# Changing an antibody against a Palleronia DUF1476 protein

The target is a DUF1476 domain-containing protein from Palleronia, and the sequence used here may be just one domain of it.

Target sequence: MHIFDDRERAFEHKWARDAEHRLRIRARRNRLLADWAVAEGDLTGNAAADRARALMKKDYEPGGEHAFFSAIAEETGRDTAEIRGKAEEFATQADSEVIV

The site spans a helical stretch from D18 to R31 and a second region from R53 to E65, which includes a short loop from E61 to G64. The binder is an antibody Fv, made of heavy-chain and light-chain variable domains.

Starting design: VH: QVQLVQSGAEVKKPGSSVKVSCKASGGTLDDGAISWVRQAPGQGLEWMGGIIPFLEMINYAQKFQGRVTITADESTSTAYMELSSLRSEDTAVYYCARWFGADTGFAFWGQGTLVTVSS VL: DIQMTQSPSSLSASVGDRVTITCRASQSIDSFLNWYQQKPGKAPKLLIYAASNLESGVPSRFSGSGSGTDFTLTISSLQPEDFATYYCQQMYSLPYTFGQGTKVEIK

Computed backbone of the complex, before any changes:
């Protein structure tokens, strides 16, 4: 690890504390978003949890984050701009939870 | 910082099995995925399979289907890869790597475990 | 399986040189292409994810570009620590396949 190169990168990415922190925020954000999307429907208990996992699976399939947001849009009947807005809200929430 | 710490090197006879462990220190397995990648001496990288524990998903490359078993123990934050019916061409360094979605890459890698298969 | 082909297989370069490595996929992988650096005896290190995103802690002299089938890793001014083998990898569809590698050697 070359300390000057890392410092230059750190200034460019000072809002993301490190790669693990950034990726944990993404993981938590996606869980929050999936849970929110399912909560707008009629499912409860284990069925709701199973549905949320099915939505989260899209982040691990072709399309990645885009496919996941599209699945959330379809689940909720909302447009992609609204989903991106909710995702930003949940990312902010996830950041505060991971720090605390 | 995240570290993936793998079990130590092994020497095996043809026909036997090997089980390699991969422990995530400083984190948990319940927010991401683990893949297994091997590298034969002087060769490139070959994806073997992976597990996404919180999605209850396991995937194997077809080449290894039937010989590889990947598991995870969330209580100890440890993933395992077992390769059976070993052959000399299975001699390789076996890596575990952590990833968090199709567009995140394999962000963190274990130090590697050398498995030598010889008569 | 999606085949990933890197060019060149090896190259010799001097400190300060601009180095370009290409990777071609046998079918479109959109932007789901990663680049890794590997030094002898060490695990691979992620440099670039999703074609063009620089991983945390990676020097800004590394950059990635491309989409679809043709991708490029560029090192703008080669440094002594950059002599290594570089691999591309697709994560568009299972199994996640790697290129054969490009060895960058000191001239």
């Amino acid at each position: 690890m070359h300390i000057f190169d890392d410092r230059e990168r750190a200034f460019e990415h000072k809002w993301a504390r490190d790669a693990e922190h950034r990726l944990r925020i993404r993981a938590r954000r996606n869980r929050l978003l999936a849970d929110w999307a399912v909560a707008e429907g009629d499912l409860t208990g284990n069925a709701a949890a199973d549905r949320a996992r099915a939505l989260m699976k899209k982040d691990y399939e072709p399309g990645g984050e885009h496919a996941f947001f599209s699945a959330i849009a379809e689940e909720t009947g909302r447009d992609t701009a609204e989903i991106r807005g909710k995702a930003e809200e949940f990312a902010t929430q996830a950041d505060s939870e991971v720090i605390v | 910082q995240v570290q993936l710490v793998q079990s130590g090197a092994e020497v095996k006879k043809p026909g036997s099995s090997v089980k390699v462990s991969c422990k995530a220190s400083g984190g948990t397995l319940d927010d991401g995925a683990i893949s297994w990648v091997r590298q034969a001496p002087g060769q490139g990288l070959e994806w073997m399979g992976g597990i996404i524990p919180f999605l209850e998903m396991i995937n194997y490359a077809q080449k290894f289907q039937g010989r590889v078993t990947i598991t995870a123990d969330e209580s100890t934050s440890t993933a395992y890869m077992e390769l059976s019916s070993l052959r000399s061409e299975d001699t390789a360094v076996y890596y575990c790597a952590r990833w968090f979605g199709a567009d995140t890459g394999f962000a963190f890698w274990g130090q590697g475990t050398l498995v030598t298969v010889s008569s | 399986d999606i085949q990933m082909t890197q060019s060149p297989s090896s190259l010799s370069a001097s400190v300060g040189d601009r180095v370009t490595i290409t990777c071609r996929a046998s079918q479109s992988i959109d932007s789901f292409l990663n680049w890794y650096q590997q030094k002898p005896g060490k695990a691979p290190k992620l440099l670039i994810y999703a074609a063009s995103n620089l991983e945390s802690g990676v020097p800004s002299r590394f950059s990635g570009s491309g989409s679809g089938t043709d991708f490029t890793l560029t090192i703008s001014s080669l440094q002594p620590e950059d002599f290594a083998t570089y691999y591309c990898q697709q994560m568009y569809s299972l199994p996640y396949t790697f290129g054969q590698g490009t060895k960058v050697e000191i001239k």

Numbering is sequential along each chain. Every structure and outcome here comes from computational prediction of the interface, not from measurement. Each variant is compared with the template, the best design so far.

Variant 1. Heavy-chain A33 grazes target Y60, and heavy-chain W99 packs against it. Does changing A to S at position 33 and W to F at position 99 make the binder stickier? Prediction: no, less sticky. F99 still meets Y60 and S33 only brushes it, while heavy-chain G26 loses its backbone hydrogen bond to target R24. A smaller ring may cover the tyrosine less well, but this pair cannot separate the two changes.

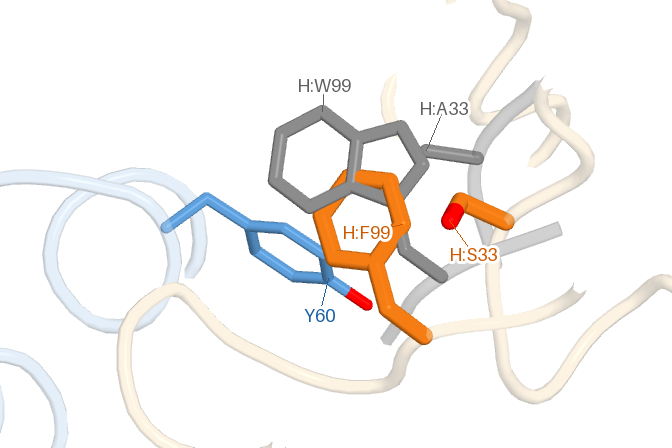
Heavy-chain W to F at position 99 and A to S at position 33 beside target Y60, with old side chains gray, new ones orange and target residues blue. Only one of the repeated predictions is pictured each time, with dashes for its possible hydrogen bonds; some don't hold up in repeat predictions, and the text doesn't count them.

Variant 2. Heavy-chain A33, at the edge of target Y60, now changes alone. Is the variant with A to S at position 33 a stronger binder than the template? Prediction: no, weaker. The serine hydrogen-bonds to Y60, but that bond may not repay the cost of taking a hydroxyl out of water. Since serine hurts by itself, the previous loss cannot be pinned on F99.

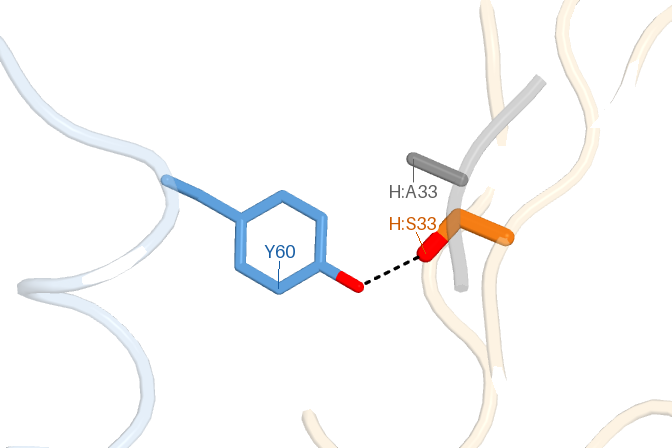
Heavy-chain A to S at position 33, with target Y60.

Variant 3. Heavy-chain F100 rests against target L23. Does F to L at position 100 reduce binding? Prediction: yes, it reduces it. Leucine touches target R26 and A27 as well as L23, though the bond from heavy-chain G26 to target R24 disappears. A flat aromatic ring may suit this helix face better than a branched chain, even one with more neighbors.

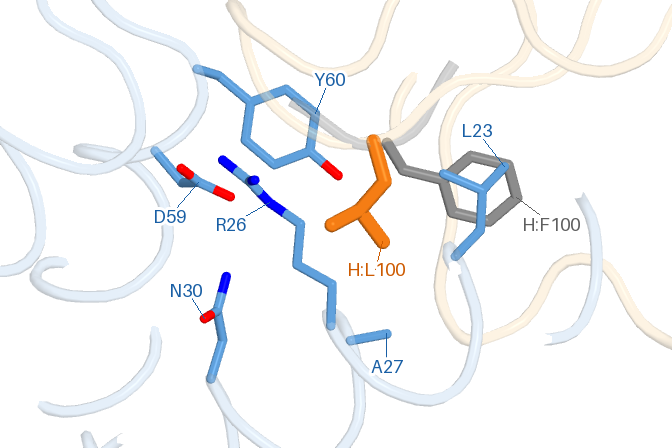
Heavy-chain F to L at position 100, with target L23, R26 and A27.

Variant 4. Heavy-chain F54 contacts target M56 and Y60, and heavy-chain L55 lies against target R53, M56, K57 and Y60. Which way does affinity move with F to Y at position 54 and L to K at position 55? Prediction: sharply downward. The model finds no reliable binding pose, so there are no new contacts to read. Lysine plausibly spoils a nonpolar contact and brings positive charge near R53 and K57, but the tyrosine could also contribute.

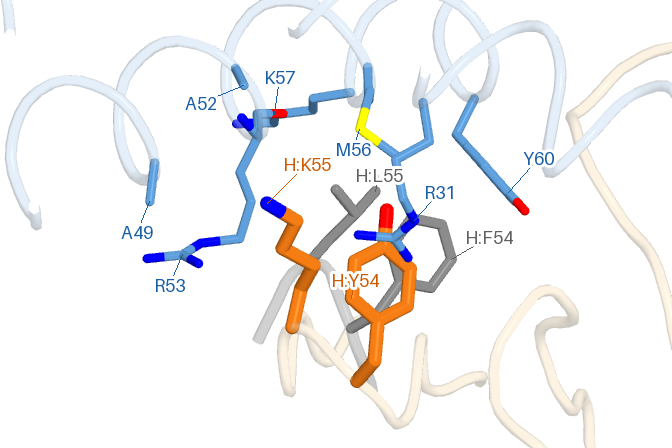
Heavy-chain F to Y at position 54 and L to K at position 55, laid onto the template's pose near target R53, M56, K57 and Y60.

Variant 5. Heavy-chain A102 touches target Y60 and forms a backbone-to-backbone hydrogen bond with target D59. Does A to L at position 102 make the binder stickier? Prediction: yes, stickier. Leucine keeps both interactions and reaches target E61, P62 and G64. It probably fills space along the loop that alanine leaves empty, outweighing a lost salt bridge between heavy-chain D31 and target R24. This variant becomes the template.

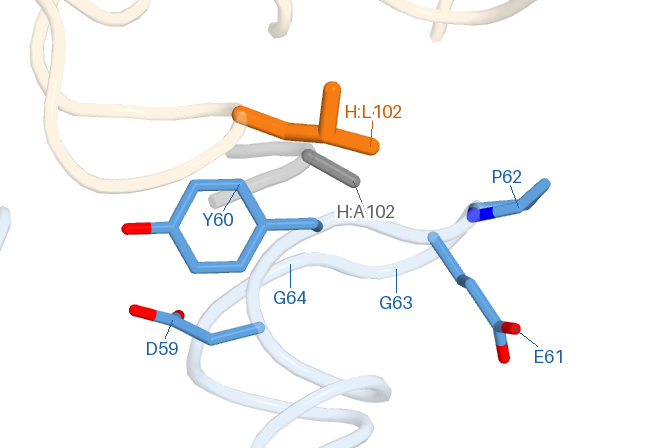
Heavy-chain A to L at position 102, with target D59, Y60 and the E61 to G64 loop.

Variant 6. Light-chain S56 sits against target D18. Is the variant with S to D at position 56 a stronger binder than the template? Prediction: no, about equivalent. Aspartate adds a salt bridge to target R22, plus packing and a hydrogen bond to the backbone of target A19. Meanwhile, heavy-chain T104 loses its backbone bond to R22 and heavy-chain L102 leaves target G64, so gains and losses may cancel. The template stays.

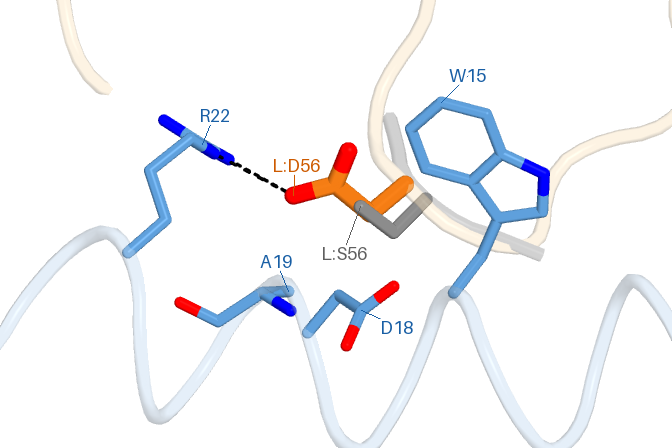
Light-chain S to D at position 56, with the template laid onto the new pose near target D18, A19 and R22.

Variant 7. Heavy-chain G101 only skims target R26, D59 and Y60, while heavy-chain F108 packs against target A19, E20 and L23. Does G to L at position 101, with F to Y at position 108, reduce binding? Prediction: yes, it reduces it. L101 presses against the residues glycine skimmed, but the pose shifts, Y108 keeps only E20, and heavy-chain L102 loses its backbone bond to D59. Crowding at 101 or a hydroxyl at 108 could be responsible.

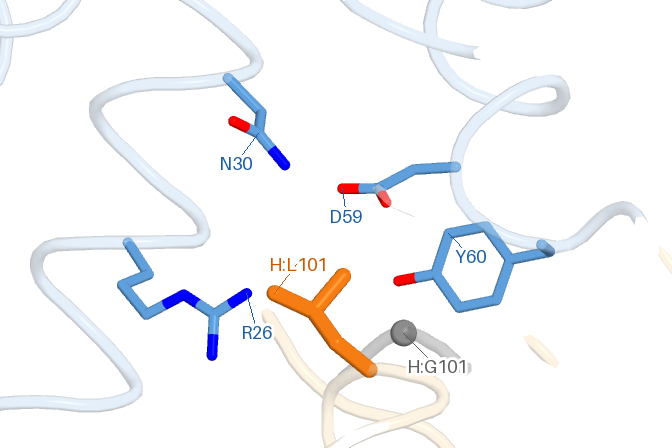
Heavy-chain G to L at position 101, with target R26, D59 and Y60.

Variant 8. Heavy-chain L102 bonds to the backbone of target D59 and lies along target Y60, E61, P62 and G64. Which way does L to Y at position 102 shift affinity? Prediction: steeply downward. Tyrosine retains most of these contacts but loses G64, and neighboring heavy-chain D103 no longer bonds to the backbone of target E65. The rigid ring may fit the loop poorly and disturb the residues beside it.

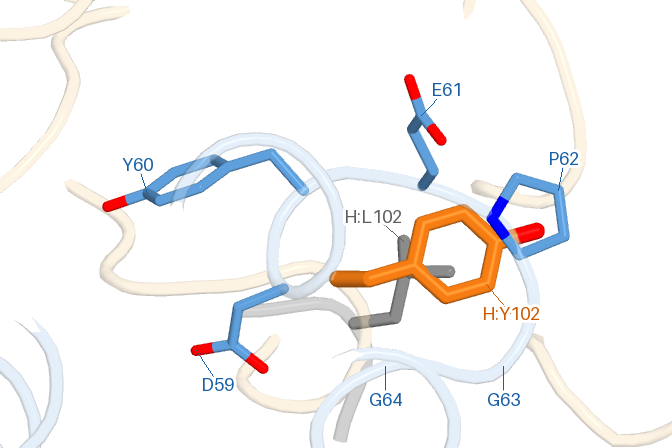
Heavy-chain L to Y at position 102, with target D59 through G64.

Variant 9. Heavy-chain A33 is barely in reach of target Y60, and light-chain E55 touches target A19 and forms a salt bridge with target R22. Does A to P at position 33, with E to L at position 55, make the binder stickier? Prediction: no, far less sticky. The antibody adopts a different pose, with P33 against target L23 and L55 against target W15. Leucine cannot make the salt bridge and proline constrains the backbone, so either might unsettle the original arrangement.

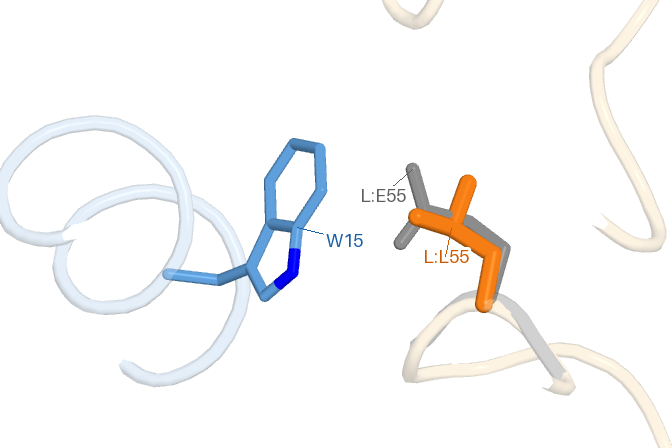
Light-chain E to L at position 55, with the template laid onto the new pose near target W15.

Variant 10. Heavy-chain I52 packs against target Y60. Is the variant with I to V at position 52 a stronger binder than the template? Prediction: yes, stronger. Valine keeps the contact, and heavy-chain A33 and M57 now close in on Y60, although heavy-chain F54 lets go of it and of target M56. The salt bridge from heavy-chain D31 to target R24 also returns. A slightly smaller nonpolar side chain may let Y60 settle among its neighbors. This variant becomes the template.

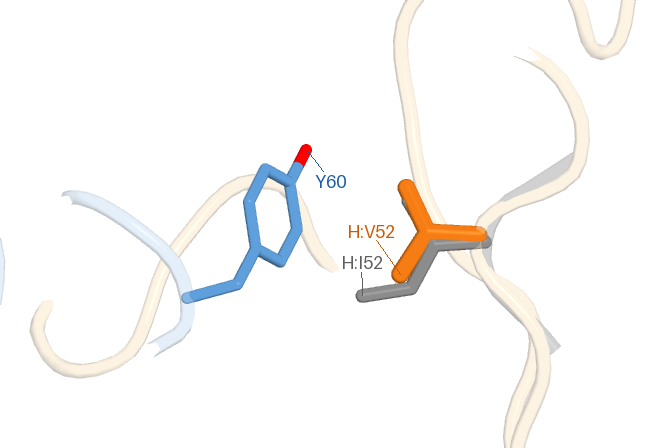
Heavy-chain I to V at position 52, with target Y60.

Variant 11. Heavy-chain V52 is one of the residues surrounding target Y60. Does V to K at position 52 reduce binding? Prediction: yes, it reduces it. Lysine still touches Y60, and heavy-chain F54 gains contact with target R53 and M56, so the contacts alone do not explain the drop. A long, charged side chain is probably costly in this largely nonpolar cluster.

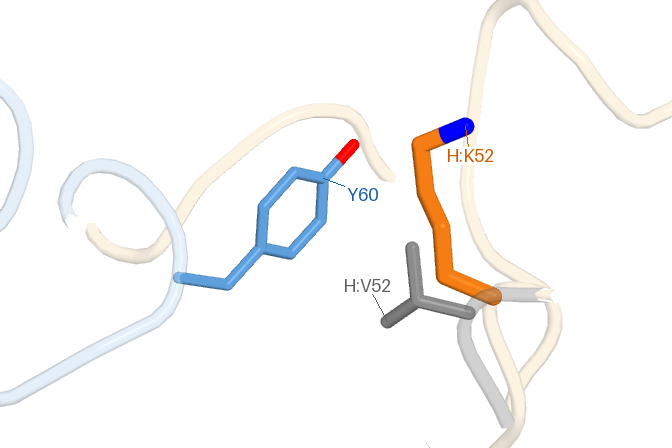
Heavy-chain V to K at position 52, with target Y60.

Variant 12. Light-chain F32 lies against target G63, while light-chain L54 has no consistent contact with the target. Which way does affinity move with F to Q at position 32 and L to Y at position 54? Prediction: neither way; it is likely unchanged. Q32 only grazes target G63 and G64, and Y54 remains off the interface. Both positions seem peripheral, though opposing effects could cancel. The template stays.

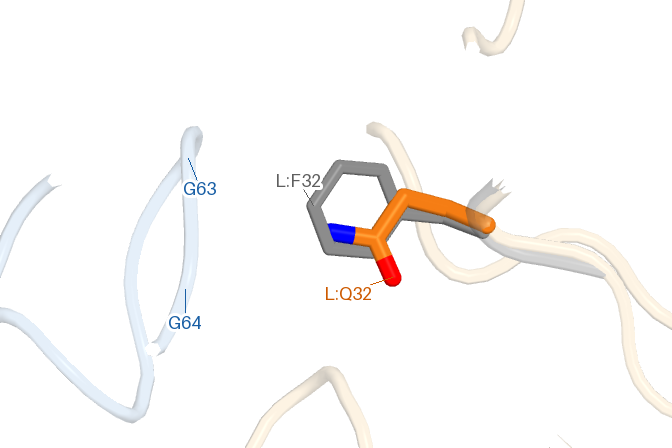
Light-chain F to Q at position 32, with the template laid onto the new pose near target G63 and G64.

Variant 13. In the current template, heavy-chain F100 packs against target L23 and has a backbone hydrogen bond with target Y60, while light-chain S56 touches target D18. Does F to Y at position 100, with S to D at position 56, make the binder stickier? Prediction: yes, stickier. Y100 keeps a ring against L23 but loses the Y60 bond. D56 again engages target A19 and forms a salt bridge with target R22. Aspartate alone was neutral on an earlier template and tyrosine is untested alone, so the credit belongs to the pair. Both changes join the template.

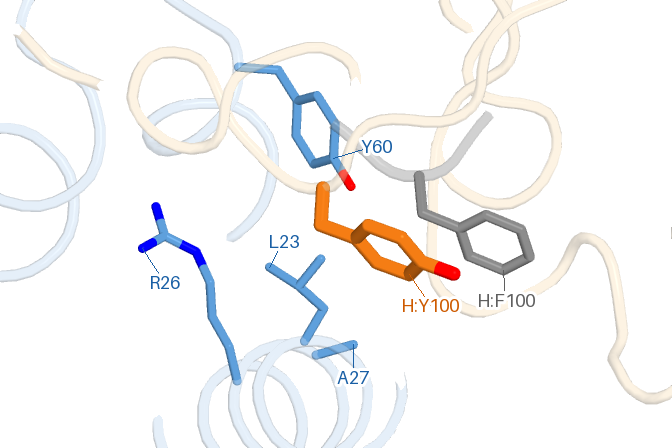
Heavy-chain F to Y at position 100, with target L23, R26, A27 and Y60.

Variant 14. Heavy-chain T104 nestles against target L23 and R26. Is the variant with T to Y at position 104 a stronger binder than the template? Prediction: no, much weaker. Tyrosine contacts L23 and hydrogen-bonds to target R22, but no longer packs against R26. Heavy-chain L102 also loses target P62, and light-chain D56 loses its packing against target A19. The ring is probably too bulky here and displaces contacts on either side.

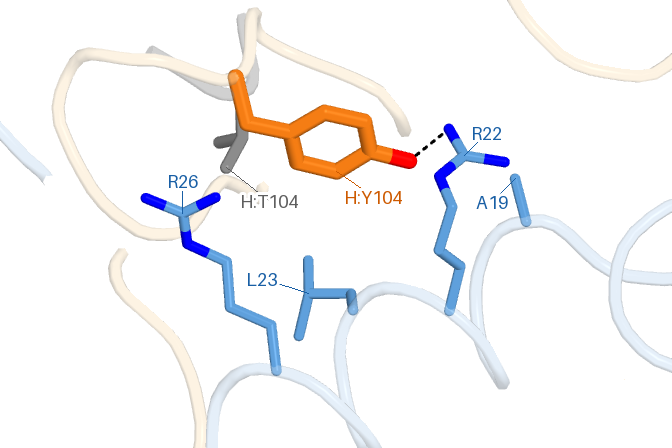
Heavy-chain T to Y at position 104, with target A19, R22, L23 and R26.

Variant 15. Heavy-chain L102 now contacts target E61, P62 and G64 and retains its backbone bond to target D59. Does L to W at position 102 reduce binding? Prediction: yes, it reduces it greatly. Tryptophan keeps all of these and adds target Y60, while heavy-chain F108 loses target L23. The contacts hardly account for so large a drop, but together with the tyrosine result, it suggests that this spot tolerates large aromatic rings poorly.

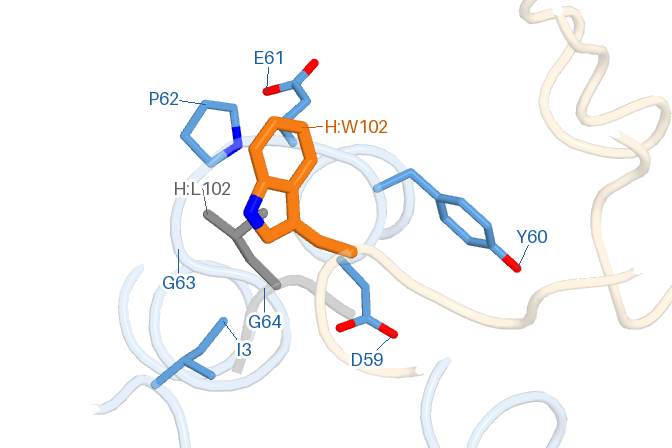
Heavy-chain L to W at position 102, with target D59 through G64.

Variant 16. Heavy-chain V52 sits against target Y60. Which way does V to T at position 52 shift affinity? Prediction: downward. Threonine has nearly the same shape and makes the same contact, but replaces a methyl group with a hydroxyl. The likely cost is that polar group in a nonpolar setting, which agrees with the lysine result.

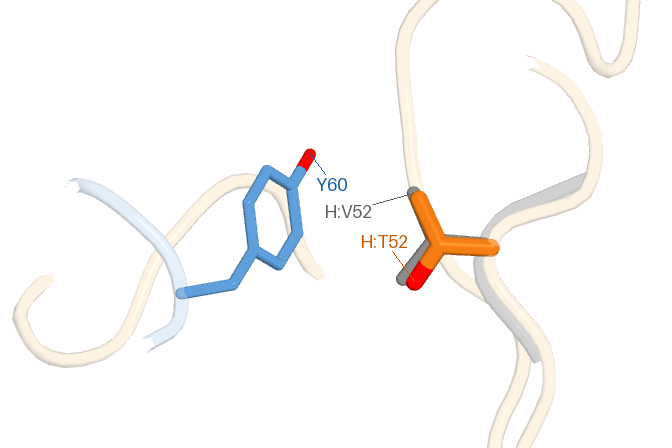
Heavy-chain V to T at position 52, with target Y60.

The best design overall is variant 13. It carries heavy-chain I to V at position 52, F to Y at position 100 and A to L at position 102, plus light-chain S to D at position 56. It is predicted to bind far better than the starting design, with a confidently modelled interface.

Final design: VH: QVQLVQSGAEVKKPGSSVKVSCKASGGTLDDGAISWVRQAPGQGLEWMGGIVPFLEMINYAQKFQGRVTITADESTSTAYMELSSLRSEDTAVYYCARWYGLDTGFAFWGQGTLVTVSS VL: DIQMTQSPSSLSASVGDRVTITCRASQSIDSFLNWYQQKPGKAPKLLIYAASNLEDGVPSRFSGSGSGTDFTLTISSLQPEDFATYYCQQMYSLPYTFGQGTKVEIK

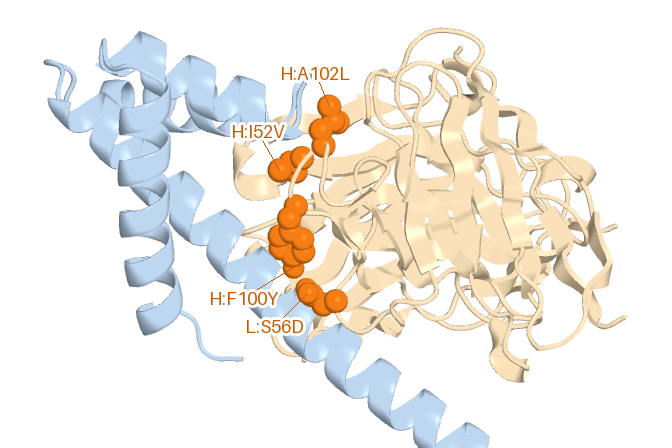
The whole final complex, with the target pale blue, the binder pale orange and side chains that differ from the start shown as orange spheres.

What does this target want from a binder? The predictions favor a nonpolar surround for target Y60, built from heavy-chain A33, V52, L55, M57 and W99. Valine does best of the residues tried at 52, while polar replacements at 33 and 52 do worse. Along the target loop, they favor leucine at heavy-chain 102, which reaches farther than alanine without the bulk of tyrosine or tryptophan and keeps the backbone bond to target D59.

Around target L23, the favored arrangement is an aromatic ring at heavy-chain 100, compact threonine at 104 and the original F108. Acidic residues meet the target's arginines: heavy-chain D31 pairs with R24, heavy-chain D103 with R26, and light-chain E55 and D56 with R22, although D56 brings no predicted gain alone.

The predictions argue against large rings at heavy-chain 102 and 104. They also urge caution with the paired changes that disrupt the pose: heavy-chain 54 with 55, heavy-chain 101 with 108, and heavy-chain 33 with light-chain 55. Across these variants, suitable size and polarity are better guides to predicted binding than an extra contact or hydrogen bond.